The binding surface on HesB, an Fe-S cluster assembly protein from Paenibacillus, centres on the β-strand at the N-terminus of this target, together with neighbouring strands and the start of a helix. The binder is a nanobody (VHH) that covers this surface mainly with its CDR2 and CDR3 loops. All structures and binding effects described here are computed, and none has been measured.

Target sequence: MLFVVSEKAIYSFKNDWDLKEGQYVRIYAKYVGGGSEAFSIGINVSATPIDPTLVKSIGGFNFFIEKTDAWILQDELLQIDCNEDGIFSNKISY

Starting nanobody sequence: AVQLQASGGGFVQPGGSLRLSCAASGFTSDDYAEGWFRQAPGKEREFVSAINDEVNYTYYADSVKGRFTISRDNSKNTVYLQMNSLRAEDTATYYCARHDDSDFFIIDSADYYDVWGQGTQVTVSS

This is the structural model for those sequences.
Amino acid sequence: MLFVVSEKAIYSFKNDWDLKEGQYVRIYAKYVGGGSEAFSIGINVSATPIDPTLVKSIGGFNFFIEKTDAWILQDELLQIDCNEDGIFSNKISY
Amino acid sequence: AVQLQASGGGFVQPGGSLRLSCAASGFTSDDYAEGWFRQAPGKEREFVSAINDEVNYTYYADSVKGRFTISRDNSKNTVYLQMNSLRAEDTATYYCARHDDSDFFIIDSADYYDVWGQGTQVTVSS
């Protein structure tokens, strides 16, 4: 399992999203509808852990994945990056 | 411990090409990322590119996308950086580095790379 974050994304969390040191960031399976691409990667900065399978401190934030979302990590790379439109996330199958 | 040896630097004309190599020796792992960073005189070190070959993932700084290609030859335990369409601003000392714990990290942050090779100089004439 691989989860990567760019420095641009960390900077944007701090300065554009106004997240504070030690704040939790939930990574979850976001239903987007239909077909073989029914789910995408969602980011929720208002959630706190309930029963996480993973919690990792990266760049001053606590990224976590709930057990109910753990299936999205199987054979997937999760990427969080930032472009001119802001924070985005991807999953890449391997 | 793993040791990294960067090589392949040199003097090249604008528009030319070079291929850098980063050979790893010693302890080996199948679950790591390797990255290239560069530093020009009077400037801060900057990220260039990284690869995790096991999951076929590559990442590039915006300034080199489309011109540089990172790749890996597992039979030689070597990572390559193919640099095409070189420009004067590519002049720098290039360093390779490795992050051995691959689960969660900031891919373009030098602080997340544990092992560093010696630099190799790339000079693009201008």

Residues are numbered sequentially along each chain, without an antibody numbering scheme. Each variant is compared with the parent sequence, meaning the best design up to that point, and all mutations are in the binder.

## Variant 1: Y57F

Tyr57 in CDR2 rests against target Val4, Leu77 and Ile92 and hydrogen-bonds to Gln79. With Y57F, the nanobody is a better predicted binder, and this variant becomes the parent sequence. Phe57 keeps the nonpolar contacts and packs against Gln79 without the hydrogen bond. In this largely hydrophobic patch, the hydroxyl may cost more to strip of water than its bond repays.

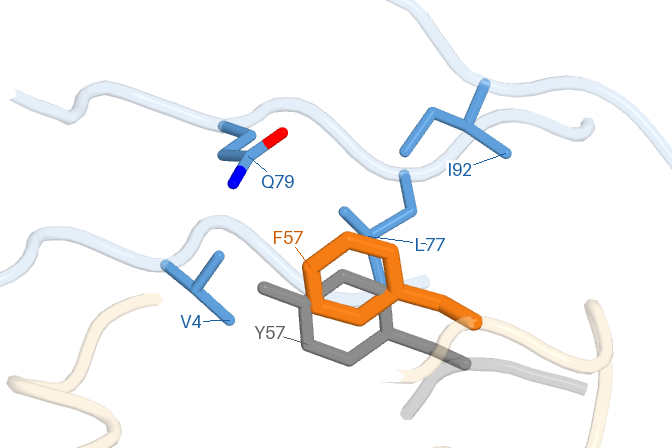
Y57F beside target Val4, Leu77, Gln79 and Ile92, with the old side chain in gray, the new one in orange and target residues in blue. Here and below, any dashes link polar atoms that lie close in one sampled model; the description keeps to bonds found in a majority of the models.

## Variant 2: F104L

F104L changes a CDR3 ring that contacts target Phe3, Leu54, Lys56, Ile58 and Phe63. The variant is a poorer predicted binder and is set aside. Leu104 no longer reaches Leu54 or Phe63, although binder Asp103 and Tyr112 gain contacts with target Lys56 and Ile58, respectively. Leucine is hydrophobic but probably too small to cover this patch.

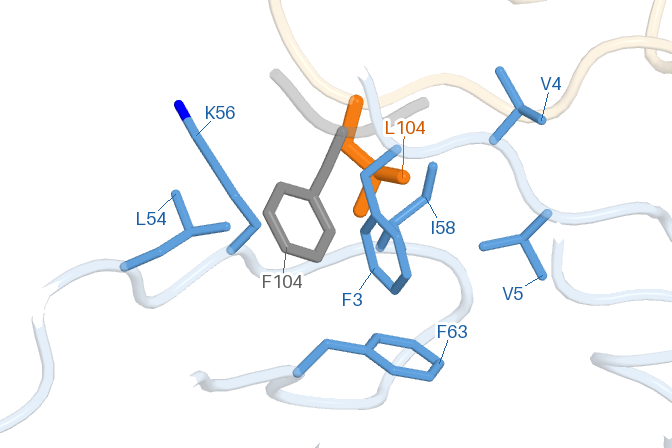
F104L among target Phe3, Leu54, Lys56, Ile58 and Phe63.

## Variant 3: F105R

Phe105 in CDR3 touches target Leu2 and Val4, while its backbone hydrogen-bonds to those of Phe3 and Val5. F105R gives a far poorer predicted binder, so phenylalanine stays. The complex cannot be modelled reliably, leaving the new contacts unknown. A charge on this nonpolar surface plausibly unsettles the backbone pairing.

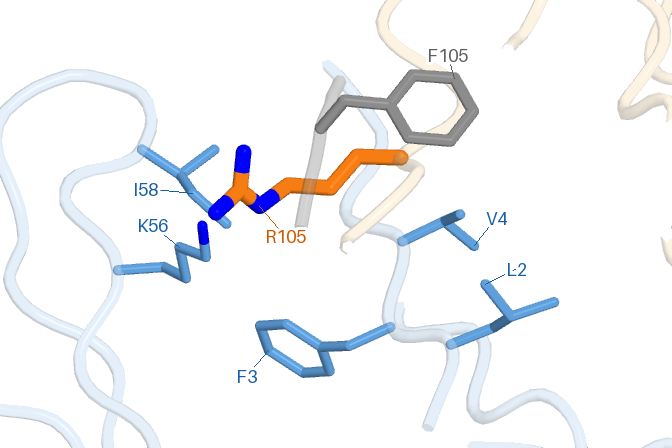
F105R near target Leu2, Phe3 and Val4.

## Variant 4: I107F

Ile107 in CDR3 sits on target Val4 and shares a backbone hydrogen bond with Val5. The I107F variant is a poorer predicted binder and is not kept. Phe107 touches target Val4, Val5 and Ser6, but the hydrogen bond is gone. The ring may be too bulky to let the two backbones sit comfortably together.

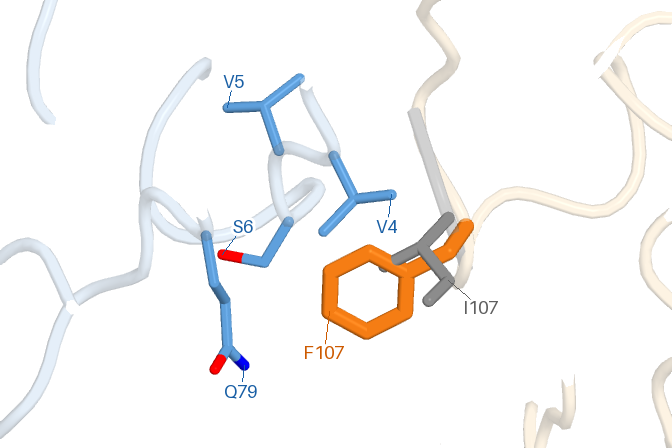
I107F alongside target Val4, Val5, Ser6 and Gln79.

## Variant 5: D108Y

Asp108 in CDR3 contacts target Ser6 and Glu7, hydrogen-bonding to the Glu7 backbone despite their like charges. D108Y makes the nanobody a much poorer predicted binder, and the parent sequence is unchanged. No dependable binding geometry emerges. Aspartate often caps exposed backbone amides at the start of a helix, where Glu7 lies, and tyrosine is unlikely to fill that role.

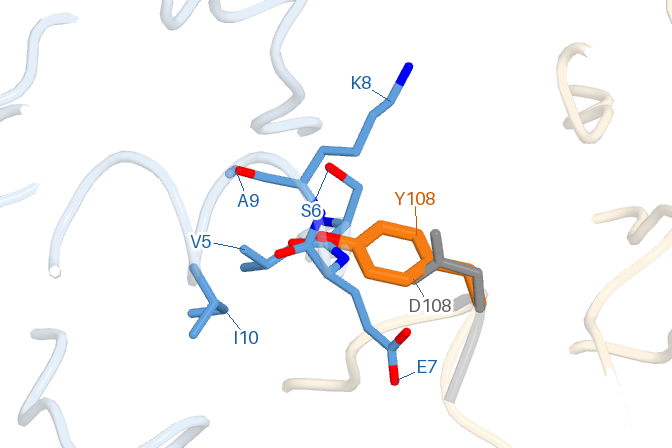
The D108Y variant laid onto the earlier design's pose, near target Ser6, Glu7 and Lys8.

## Variant 6: A33V

Ala33 in CDR1 only grazes target Leu2. With A33V, the nanobody is about as good a predicted binder as the parent sequence, which is retained. Val33 remains just as marginal a contact, suggesting that its added bulk does little at the interface.

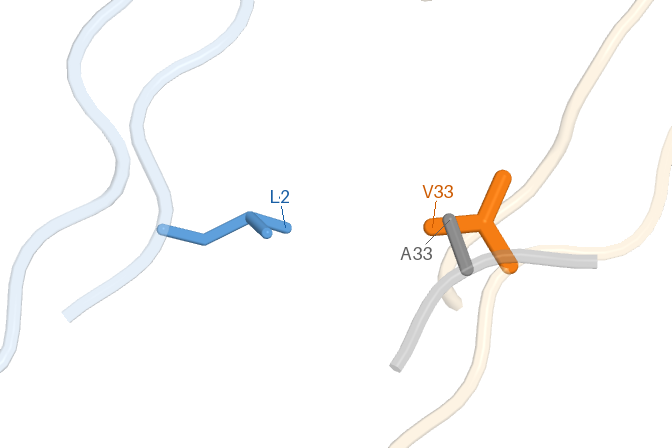
A33V with target Leu2.

## Variant 7: I106M

I106M replaces a branched CDR3 side chain that lies against target Ser6, Glu7 and Ile58. The result is a poorer predicted binder, and isoleucine stays. Met106 trades the Ser6 contact for target Ile10, and binder Ile107 loses its backbone bond to target Val5. The stiffer, β-branched isoleucine may help hold this segment in an extended shape.

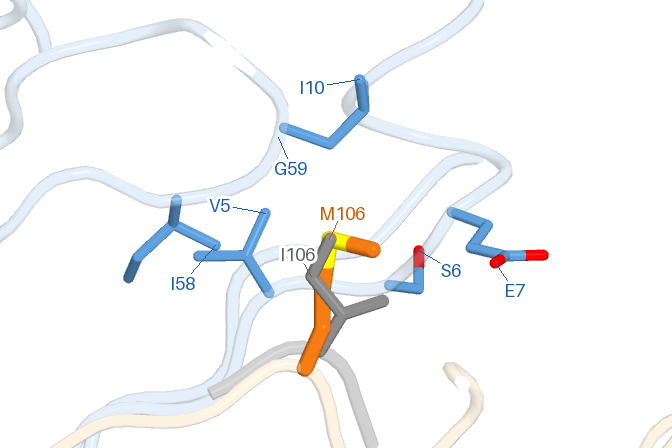
I106M among target Ser6, Glu7, Ile10 and Ile58.

## Variant 8: F104N

F104N puts a small polar amide in place of the ring that spans target Phe3, Leu54, Lys56, Ile58 and Phe63. This variant is a poorer predicted binder and is dropped. Asn104 gives up that packing and hydrogen-bonds to the backbone of target Gly59. Binder Asp103 loses its backbone bond to target Phe3, and binder Phe105 loses those to Phe3 and Val5. The ring therefore seems to help position CDR3 along the strand.

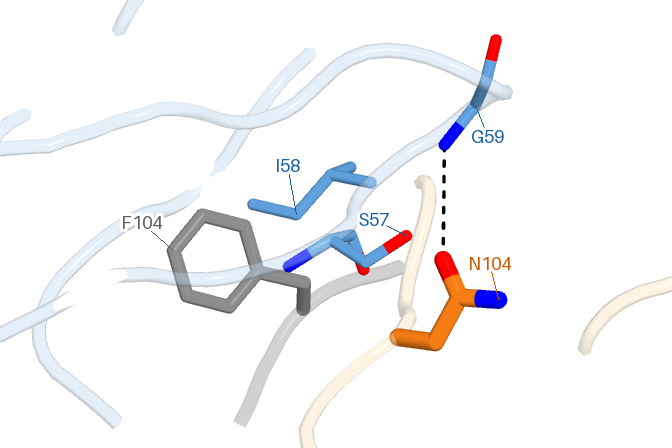
F104N near target Ser57, Ile58 and Gly59, with the old binder laid onto the new pose.

## Variant 9: N52L

Asn52 in CDR2 touches target Leu77 in the parent sequence. N52L yields a better predicted binder and is carried forward, making the parent sequence Y57F+N52L. Leu52 contacts both Leu2 and Leu77 of the target. A nonpolar side chain of similar size probably suits these leucines better than an amide does.

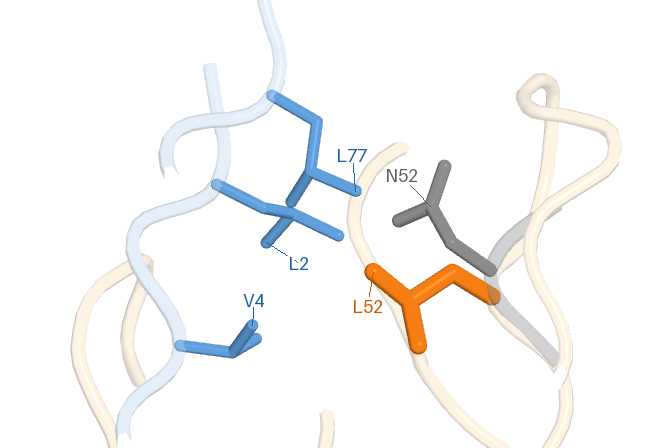
N52L beside target Leu2, Val4 and Leu77.

## Variant 10: I107W

I107W introduces an indole where Ile107 meets target Val4 and pairs with the Val5 backbone. The variant is a far poorer predicted binder and is discarded. Trp107 keeps the backbone bond and spreads over target Val4, Val5, Ser6 and Asp81, but its neighbours rearrange. Binder Tyr59 leaves target Asp81 to hydrogen-bond with Gln79, binder Phe57 loses its Gln79 contact, and binder Tyr112 gains a bond to the target Gly59 backbone. The large ring likely crowds CDR2 out of more favourable contacts.

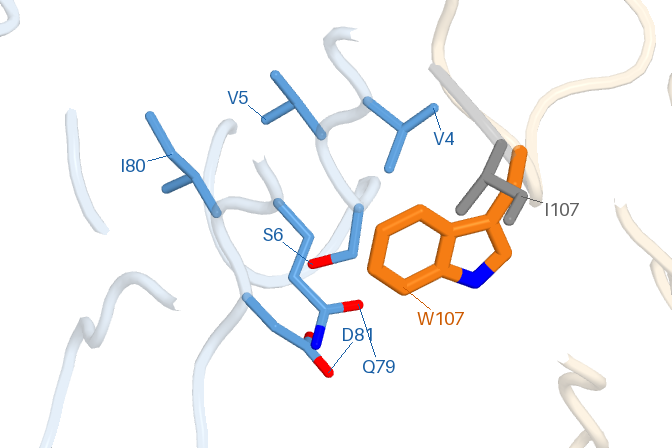
I107W alongside target Val4, Val5, Ser6, Gln79 and Asp81.

## Variant 11: F57Y

Phe57 lies against target Leu77, Gln79 and Ile92, and F57Y restores its hydroxyl with Leu52 now present. The reversion is a poorer predicted binder, so Phe57 remains. Tyr57 has the same packing partners and regains the hydrogen bond to Gln79. As in variant 1, that bond apparently does not repay placing a polar group here.

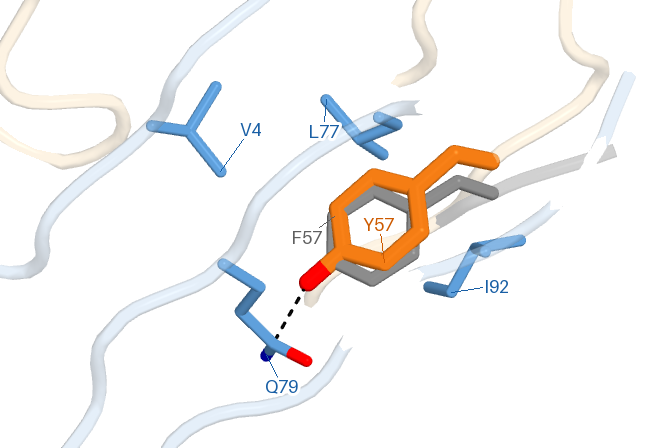
F57Y beside target Val4, Leu77, Gln79 and Ile92.

## Variant 12: F104L

In the Y57F+N52L parent sequence, Phe104 contacts target Phe3, Lys56, Ile58 and Phe63. Adding F104L again produces a poorer predicted binder, which is not retained. Leu104 loses Phe63, and a new contact between binder Ile106 and target Ile10 does not appear to make up for the reduced coverage.

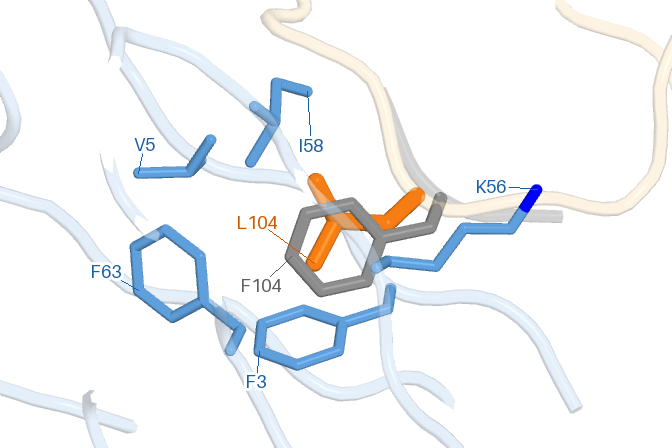
F104L among target Phe3, Lys56, Ile58 and Phe63.

## Variant 13: D108R

D108R reverses the charge of Asp108, which touches target Ser6 and bonds to the backbone of the likewise acidic Glu7. The outcome is a much poorer predicted binder, and aspartate is kept. The variant has no reliably modelled placement on the target. Since both tyrosine and arginine remove the like-charge pairing yet fare badly, aspartate's compact shape and hydrogen bond probably outweigh any repulsion.

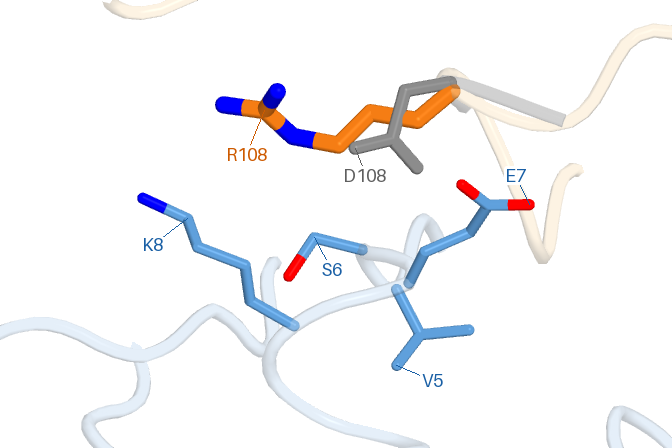
The D108R variant laid onto the earlier design's pose, near target Val5, Ser6, Glu7 and Lys8.

## Variant 14: S102I

Ser102 in CDR3 makes only glancing contact with target Leu2. The S102I variant is a better predicted binder, and the parent sequence becomes Y57F+N52L+S102I. Ile102 packs against Leu2, likely burying nonpolar surface that the short, polar serine leaves exposed.

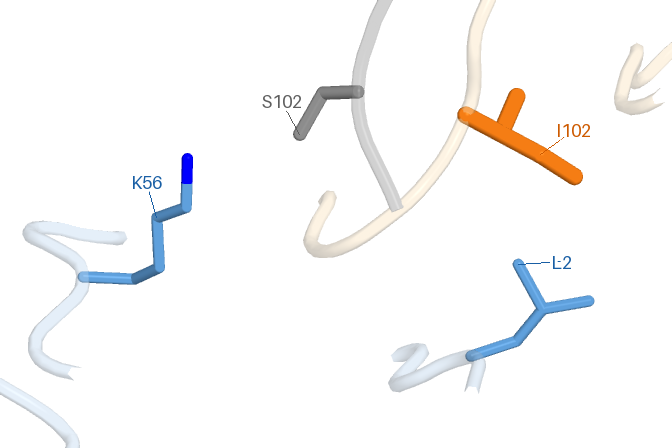
S102I near target Leu2 and Lys56.

## Variant 15: Y59F

Tyr59 in CDR2 both touches and hydrogen-bonds to target Asp81. Removing its hydroxyl through Y59F leaves a poorer predicted binder, so tyrosine stays. Phe59 contacts target Ser6 and Asp81 but cannot form the bond. Unlike the hydroxyl at binder position 57, this one has a charged partner, which may explain its value.

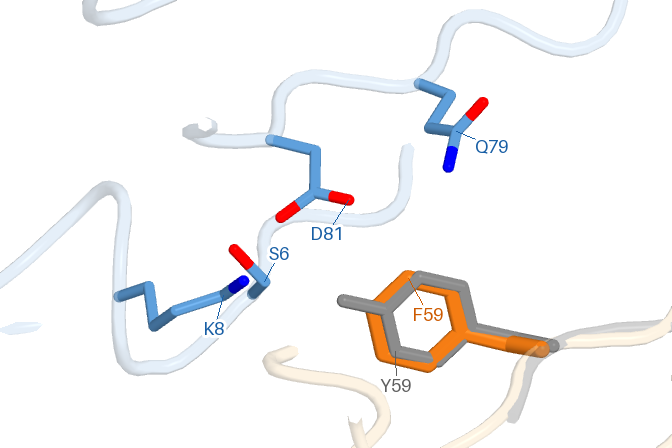
Y59F beside target Ser6, Lys8, Gln79 and Asp81.

## Variant 16: F104L

With Ile102 in the binder, Phe104 touches target Met1, Phe3, Leu54, Lys56 and Ile58. In this background, the F104L variant is a far poorer predicted binder and is set aside. Leu104 misses Met1 and Leu54, while binder Ile106 gains target Ile10. Reduced coverage is again the likely cause, though the contacts do not clearly explain the larger penalty.

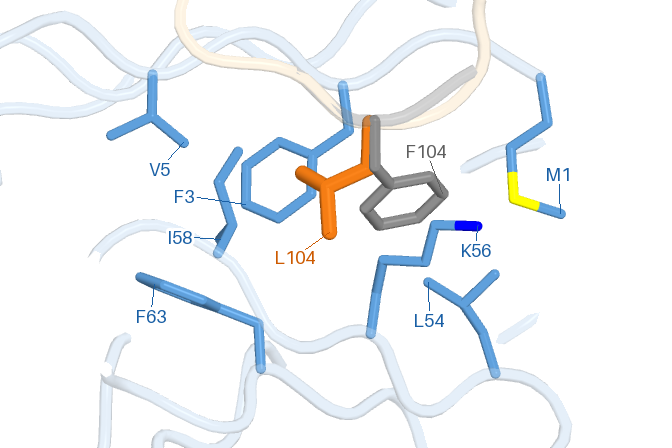
F104L among target Met1, Phe3, Leu54, Lys56 and Ile58.

## Variant 17: I107Q

I107Q places a flexible polar side chain where Ile107 covers target Val4 and bonds to the Val5 backbone. It makes a much poorer predicted binder and is not carried forward. Gln107 keeps both interactions and reaches target Gln79, while binder Phe104 loses target Met1. Together with the aromatic replacements, this suggests that the site needs a side chain that is both compact and nonpolar.

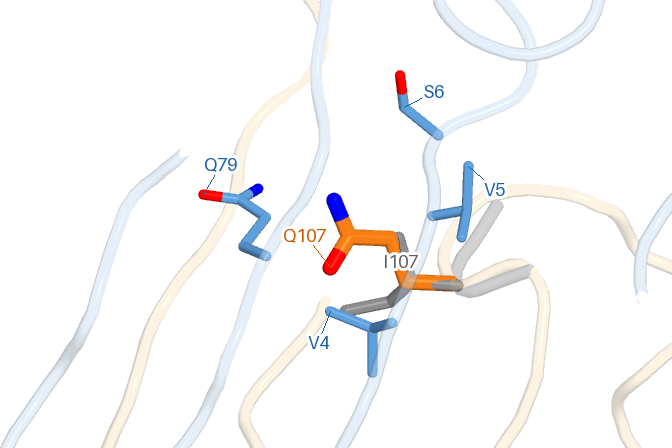
I107Q alongside target Val4, Val5, Ser6 and Gln79.

## Variant 18: F104P

F104P substitutes proline for the aromatic residue lying on target Met1, Phe3, Leu54, Lys56 and Ile58. The variant is a poorer predicted binder, and the parent sequence stands. Pro104 retains only Phe3 and Lys56, and binder Asp103 loses its backbone bond to target Phe3. Proline probably both underfills the patch and constrains the adjacent backbone.

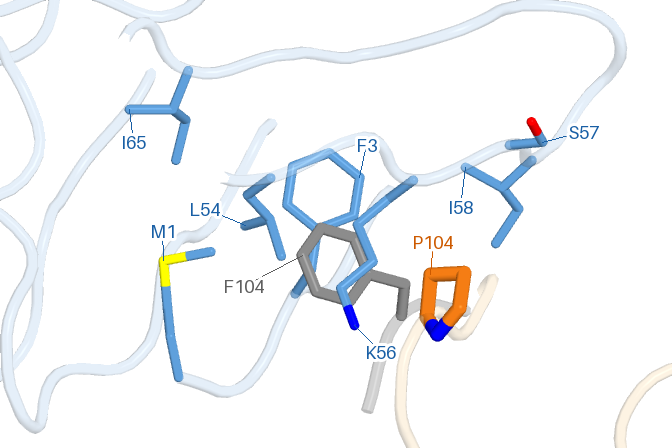
F104P among target Met1, Phe3, Leu54, Lys56 and Ile58.

## Final design and target preferences

The best design overall is Y57F+N52L+S102I, a far better predicted binder than the starting nanobody, with a confidently modelled interface.

Final nanobody sequence: AVQLQASGGGFVQPGGSLRLSCAASGFTSDDYAEGWFRQAPGKEREFVSAILDEVNFTYYADSVKGRFTISRDNSKNTVYLQMNSLRAEDTATYYCARHDDIDFFIIDSADYYDVWGQGTQVTVSS

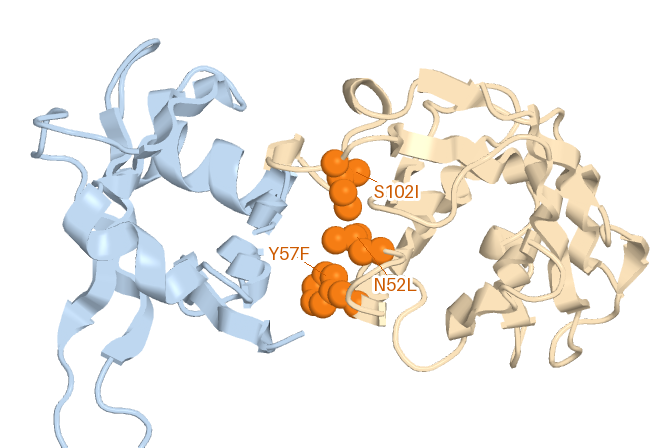
The whole final complex, with the target in pale blue, the binder in pale orange and the side chains changed by Y57F+N52L+S102I as orange spheres.

The predictions favour a CDR3 that pairs with the target's N-terminal strand, using the backbones of binder Asp103, Phe105 and Ile107 to bond with target Phe3 and Val5. Along this binder segment, they prefer phenylalanine at 104 and 105, branched hydrophobic isoleucine at 106 and 107, and a short aspartate at 108 to meet the start of the target helix.

Around that core, they favour nonpolar binder residues at 52, 57 and 102, facing the surface formed by target Leu2, Leu77 and Ile92. Binder Tyr59 does better with its hydroxyl directed at target Asp81. Salt bridges from binder Asp62 and Asp103 to target Lys8 and Lys56, respectively, also appear in the model, although no variant tests them.

For predicted affinity, the changes to avoid are a smaller residue at binder position 104, arginine at 105, methionine at 106, an aromatic or polar residue at 107, and a large replacement at 108, even one of complementary charge.